The target is a DUF4375 domain-containing protein.

Target sequence: MADERPVARTKHCELSLDQLAEIQPGLGRLMPEVSERFWILYYAAKEGNWGLAQYQLNGVRNLLRIGAITRPKMANYLNSFSQGHLSAVEKAIAARDLASFEQAYQKAVEGANAYHNATGHAEIEWKLPPDPPQHLELRPRQAKDTPNDSGQ

Starting minibinder: SEIAELERQYRAVQSAFVTFNSGHDLDPADVIVLLQHMDEFEDARTAADKRYWLRKAREAFNFIKRKNQ

Backbone model:
Amino acid sequence: MADERPVARTKHCELSLDQLAEIQPGLGRLMPEVSERFWILYYAAKEGNWGLAQYQLNGVRNLLRIGAITRPKMANYLNSFSQGHLSAVEKAIAARDLASFEQAYQKAVEGANAYHNATGHAEIEWKLPPDPPQHLELRPRQAKDTPNDSGQ
Amino acid sequence: SEIAELERQYRAVQSAFVTFNSGHDLDPADVIVLLQHMDEFEDARTAADKRYWLRKAREAFNFIKRKNQ
Repeated sequence: MADERPVARTKHCELSLDQLAEIQPGLGRLMPEVSERFWILYYAAKEGNWGLAQYQLNGVRNLLRIGAITRPKMANYLNSFSQGHLSAVEKAIAARDLASFEQAYQKAVEGANAYHNATGHAEIEWKLPPDPPQHLELRPRQAKDTPNDSGQ
Repeated sequence: SEIAELERQYRAVQSAFVTFNSGHDLDPADVIVLLQHMDEFEDARTAADKRYWLRKAREAFNFIKRKNQ
């Protein structure tokens, strides 16, 4: 009867659909993580860790997808950035081409700041931090020792 | 209805732009003009206003396509 309305159950309480909607993240909560992932992505590529670079790019895309859902007025801008600029970065990562990557990355930074300006946030200028994050090993994970070492 | 037809035409422009944007290195200033016209289309409430903004979006996208041939 009245008890058939959907709720989400946690170990502490039930949440209504309205409560679940209230707690979904907006861009103010998503963009700090986008920023951190985009920072890690650059230095991972610089170290030749293309796997980590791709992993971080996937994370950025997922966060932008979530933002397009929770802030639909921004969806065209977020989707355009993901489809254009991030596709160019991804192509360079797949090619393992650092020169192409640096060019695509720089254009993505410029594009992100152009979108900040166009959406009324000209106060935001994102810049790549000059130092890599210190809490992650950015070098590629080493393959197991191989016979080639013993043959030299 | 006319609004439903305009919506179908608009979605076709969106889809074509997605494909084009994925395959080209587009000038952000040009893309922003197009996206602003798309925002106006989505906010428009009358068929007349939707026709106007759909035309503006098409013009901006055609410009992008010509510039990037």

All structures and binding changes described here are computer predictions, not experimental observations.

Round 1 makes two mutations in the binder, Y10→F and I32→M, and predicted binding is weaker. Y10, on helix 1, grazes the target's N76, while I32, on helix 2, rests against its A114, Y115 and A118. The variant cannot be placed reliably on the target, so its contacts are unknown. Losing either the tyrosine hydroxyl or isoleucine's branched shape could matter. The starting design remains the running best.

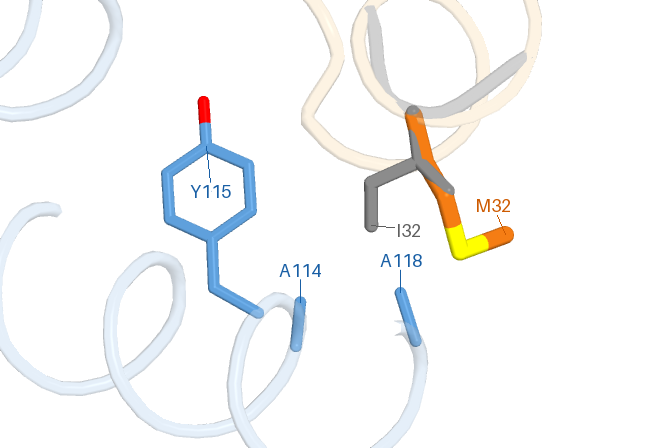
I32→M laid onto the starting design's pose, with the old side chain in gray, the new one in orange and target residues A114, Y115 and A118 in blue. Throughout, dashed lines are the polar contacts of just the one model drawn; the discussion ignores those that don't recur across predictions.

Round 2 tries V18→L on helix 1, and the result is expected to be a much stronger binder. Valine meets only the target's Q83, whereas the longer leucine reaches N79 too, probably filling the space between the helices better. Elsewhere, binder Y10 and Q14 gain hydrogen bonds to target N76, binder D39 loses its own to that residue, and binder F17 settles against target S80. L18 is carried forward.

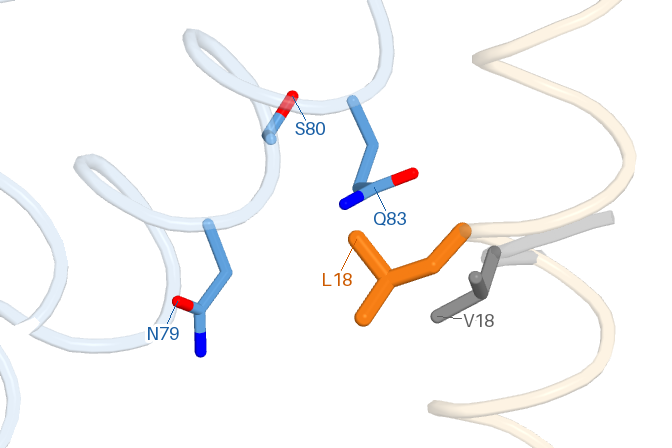
V18→L beside target residues N79, S80 and Q83.

With D39→N on helix 2 in round 3, predicted binding is much stronger. The aspartate leans on target Y77 and hydrogen-bonds to it; asparagine instead bonds to target N76 and the backbone of K73. A neutral amide can donate hydrogen bonds as well as accept them, which plausibly suits these partners better than a carboxylate does. The mutation is kept, although binder F17 and S22 ease away from target S80 and Q83, respectively.

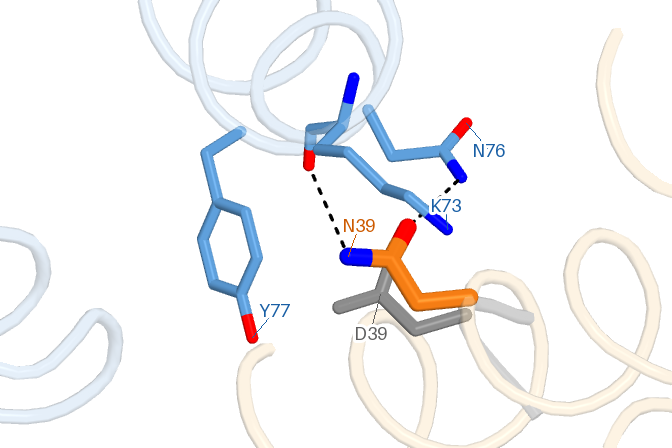
D39→N with target residues K73, N76 and Y77.

Round 4, F17→Y on helix 1, leaves predicted binding about the same. Phenylalanine only brushes target S80, while tyrosine sits against it and adds a hydrogen bond, and binder V31 gains contact with target Y115. The new bond may merely repay the cost of taking the hydroxyl out of water. F17 stays.

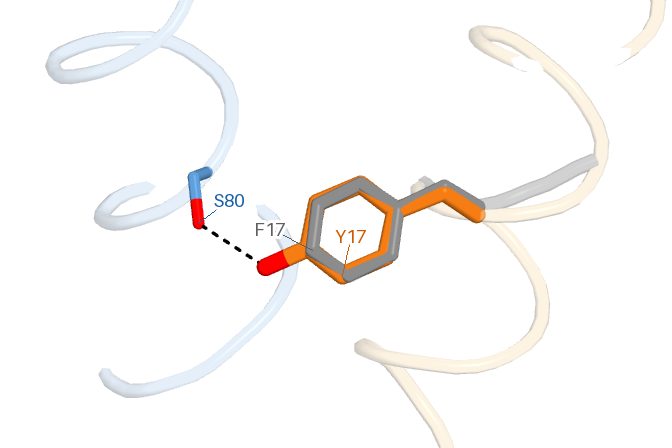
F17→Y next to target residue S80.

In round 5, Q14→M on helix 1 is expected to hurt. Glutamine hydrogen-bonds to target N76, but methionine, similar in length and lacking the amide, makes only glancing contact. That suggests the polar tip is what counts here, and Q14 is retained.

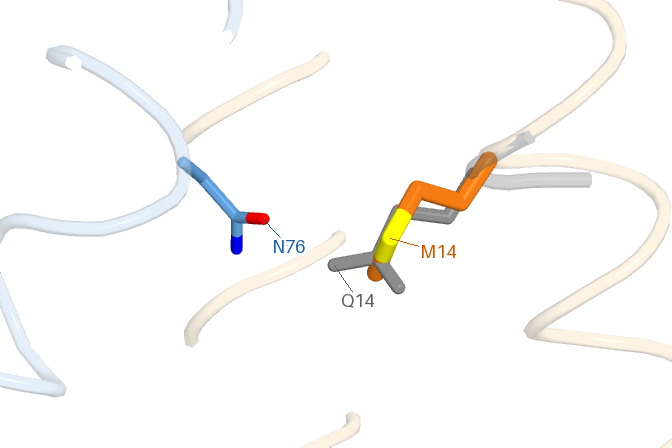
Q14→M next to target residue N76.

Round 6 pairs V31→W with Q36→V on helix 2, and predicted binding is much weaker. V31 lightly touches target S80 and Y115; tryptophan hydrogen-bonds to S80 and presses against it and target F81, H85 and G111. Binder position 36 stays at the fringe of target Y77 and A118.

Binder F17, L18 and D25 pick up contacts, but L18 loses target N79 and Q83, and binder N21 loses a hydrogen bond to target S80. The bulky indole may be displacing helix 1, though its effect can't be separated from that of Q36→V. Neither is kept.

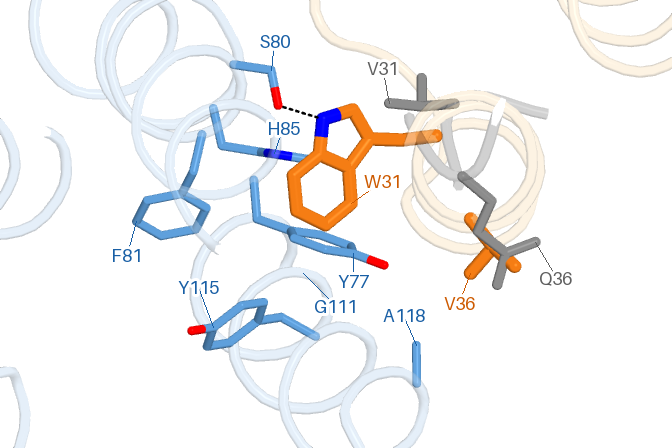
V31→W and Q36→V among target residues Y77, S80, F81, H85, G111, Y115 and A118.

Round 7's variant, L35→F on helix 2, is expected to be a much weaker binder. Leucine nestles among target N76, Y77, S80 and Y115, and phenylalanine keeps all but Y115. Binder N21 also loses target G84, while binder L18 and V31 gain contact with target S80 and Y115, respectively. A flat, rigid ring seems to fit this spot less well than a branched chain, so L35 stays.

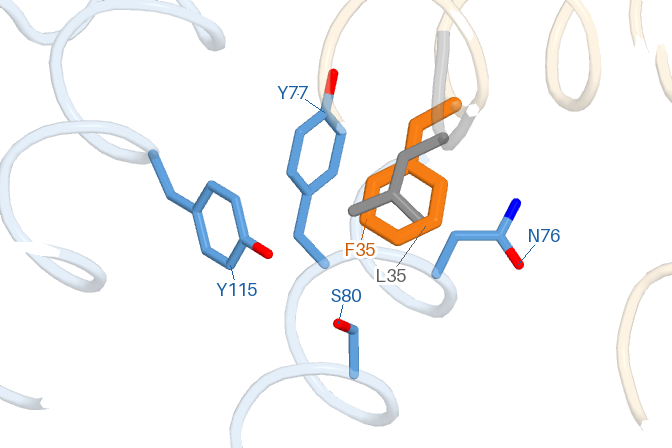
L35→F with target residues N76, Y77, S80 and Y115.

Round 8 tests A57→V on helix 3, and predicted binding is essentially unchanged. Neither residue makes lasting contact with the target, which likely explains why the added bulk matters so little. The running best keeps alanine.

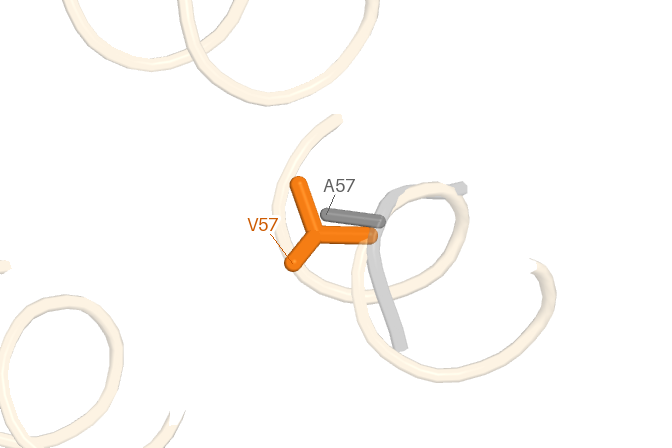
A57→V, with no target residue near enough to draw.

In round 9, L18→F and N21→Y on helix 1 are together expected to make little difference. F18 keeps leucine's contacts with target N79 and Q83 and adds N76 and S80. Binder N21 hydrogen-bonds to the side chain and backbone of target S80 and lies against G84; tyrosine lies against both residues and bonds to target H85 instead. Broader aromatic contact may offset the lost bonds, but neither mutation is tested alone. The pair is set aside.

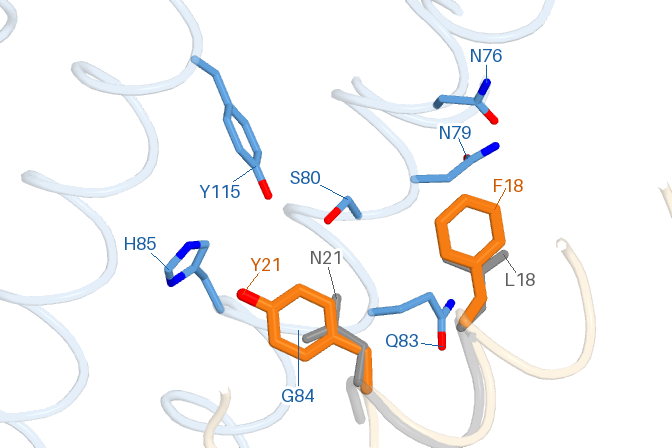
L18→F and N21→Y with target residues including N76, N79, S80, Q83, G84 and H85.

Round 10 puts D25→F in the loop after helix 1, and predicted binding holds about level. Aspartate forms a salt bridge with target K107. Phenylalanine gives up the charge pairing and spreads across target A88, Q103, A104 and K107, apparently an even trade. D25 remains.

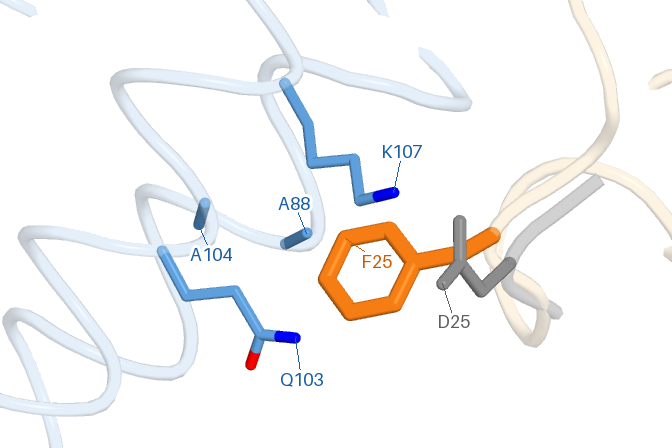
D25→F with target residues A88, Q103, A104 and K107.

S22→H on helix 1, in round 11, is expected to neither help nor hurt. Serine skims target Q83 and S87, and the larger histidine makes firmer contact with S87. Meanwhile binder N21 loses its bond to the backbone of target S80, perhaps cancelling the gain. The running best is unchanged.

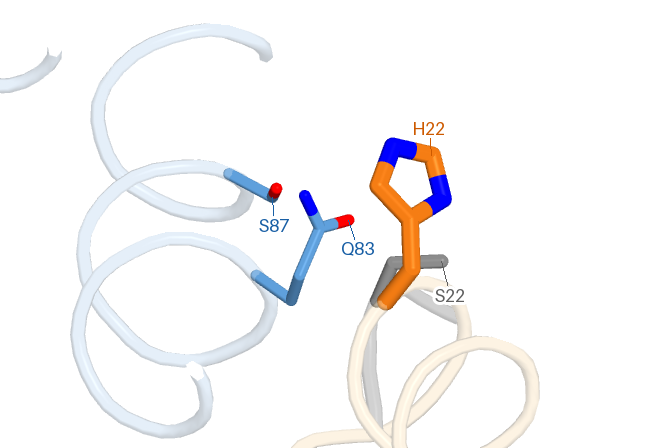
S22→H near target residues Q83 and S87.

Round 12 combines D25→Y in the loop with M38→S on helix 2, and predicted binding is weaker. Tyrosine swaps the salt bridge for contact with target A88, A104 and K107, while the short serine hardly reaches target N76, where methionine rested. Binder Y10 also loses its bond to target N76, and binder L18 its contact with target N79. Since phenylalanine is tolerated at 25, M38→S is a reasonable suspect, but this round doesn't isolate it. Both are dropped.

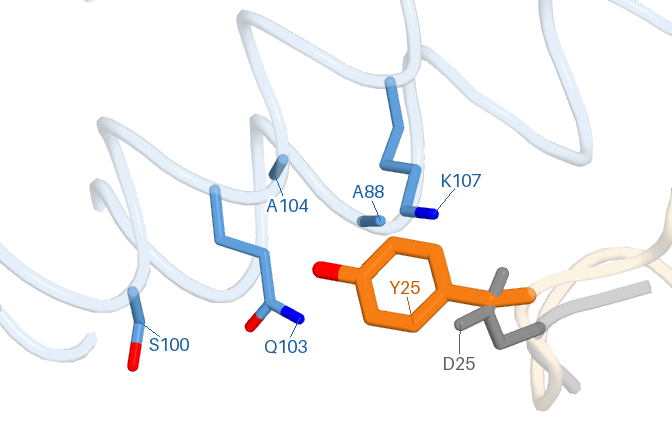
D25→Y with target residues A88, S100, Q103, A104 and K107.

In round 13, V31→F on helix 2 is expected to hurt badly. Where valine only grazes the target, the ring lies against its H85 and Y115, and binder P28 gains contact with target A114. These added contacts don't explain the result. Together with round 6, it hints that a large aromatic crowds this position. V31 stays.

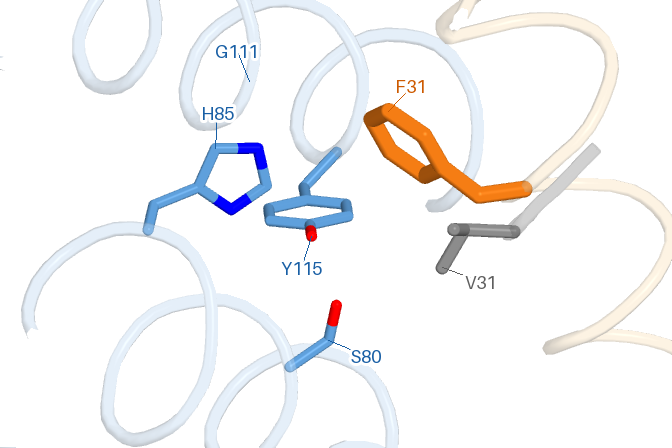
V31→F among target residues S80, H85, G111 and Y115.

Round 14 makes F17→D on helix 1 and N39→Q on helix 2, giving what is expected to be a much weaker binder. Aspartate loses even phenylalanine's light touch on target S80. Glutamine loses asparagine's hydrogen bonds to target K73 and N76 and merely brushes K73. Its extra methylene probably misplaces the amide, though the new charge at 17 may also cost something. Neither is carried forward.

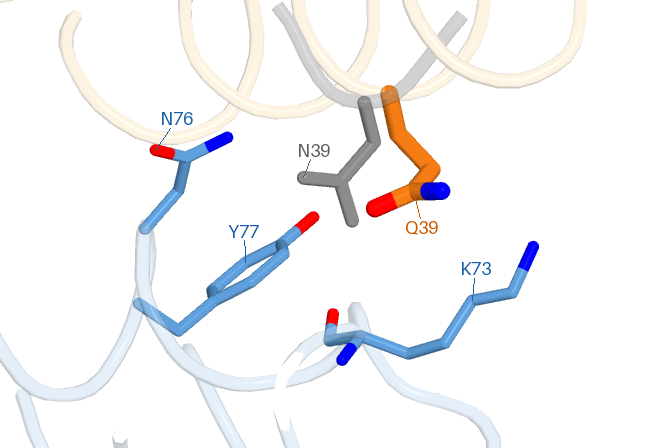
N39→Q with target residues K73, N76 and Y77.

Round 15 brings P28→D and Q36→R to helix 2, and predicted binding is stronger. Proline has no consistent target contact, whereas aspartate hydrogen-bonds to target H85, whose ring NH is a natural partner for a carboxylate. Arginine, like glutamine before it, only skirts target Y77 and A118. The new bond is the most visible explanation, but the credit belongs to the pair, and both join the running best.

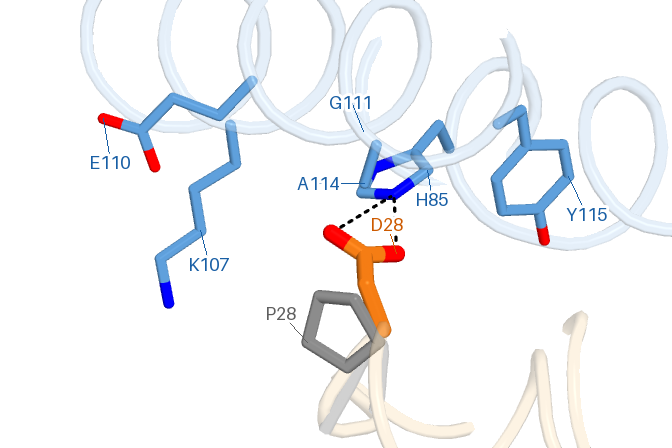
P28→D with target residues H85, K107, E110, G111, A114 and Y115.

With Q14→R on helix 1 in round 16, predicted binding is about the same. Arginine loses glutamine's hydrogen bond to target N76 and hardly touches that residue. Methionine loses the same bond and fares worse, so the bond alone cannot explain round 5; staying polar may matter more. Q14 is retained.

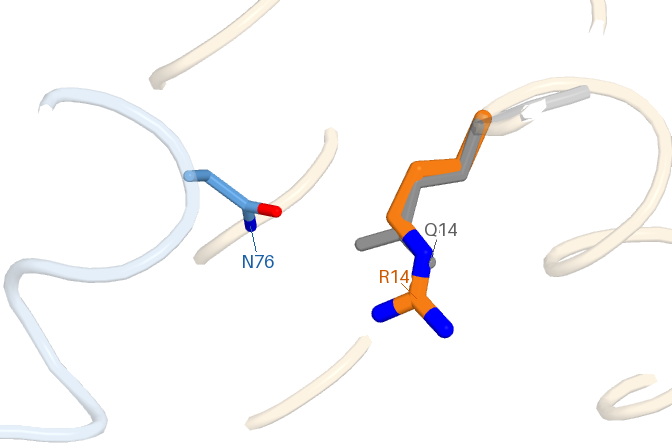
Q14→R next to target residue N76.

The best design overall is the one from round 15. It carries V18→L, P28→D, Q36→R and D39→N, has a confidently modelled interface, and is expected to be a much stronger binder than the start.

Final sequence: SEIAELERQYRAVQSAFLTFNSGHDLDDADVIVLLRHMNEFEDARTAADKRYWLRKAREAFNFIKRKNQ

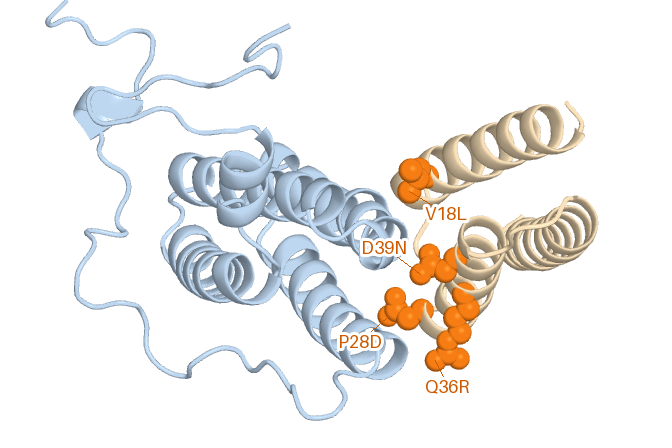
The final complex, with the target in pale blue, the binder in pale orange and side chains that differ from the start as orange spheres.

For this target, the predictions favor medium-sized aliphatic side chains surrounded by well-placed polar ones. The clearest preferences are leucine at binder position 18, spanning target N79 and Q83, asparagine at 39, bonding to target N76 and the K73 backbone, and leucine at 35, between target N76, Y77, S80 and Y115. Binder I32 covers target A114, Y115 and A118.

Target N76 is the polar hub, also met by hydrogen bonds from binder Y10, Q14 and E42 and by contact with binder M38. Farther along, binder N21 bonds to target S80, D28 to target H85 and the S22 backbone to target K91. Binder position 25 can either pair with target K107 as aspartate or cover the nearby surface as phenylalanine.

The predictions argue against large aromatics at binder positions 31 and 35, against methionine at 14 and, less certainly, against shortening 38 or lengthening 39. Extra contact alone often brings no predicted gain, so they favor side chains that fit the available space and leave neighboring interactions in place.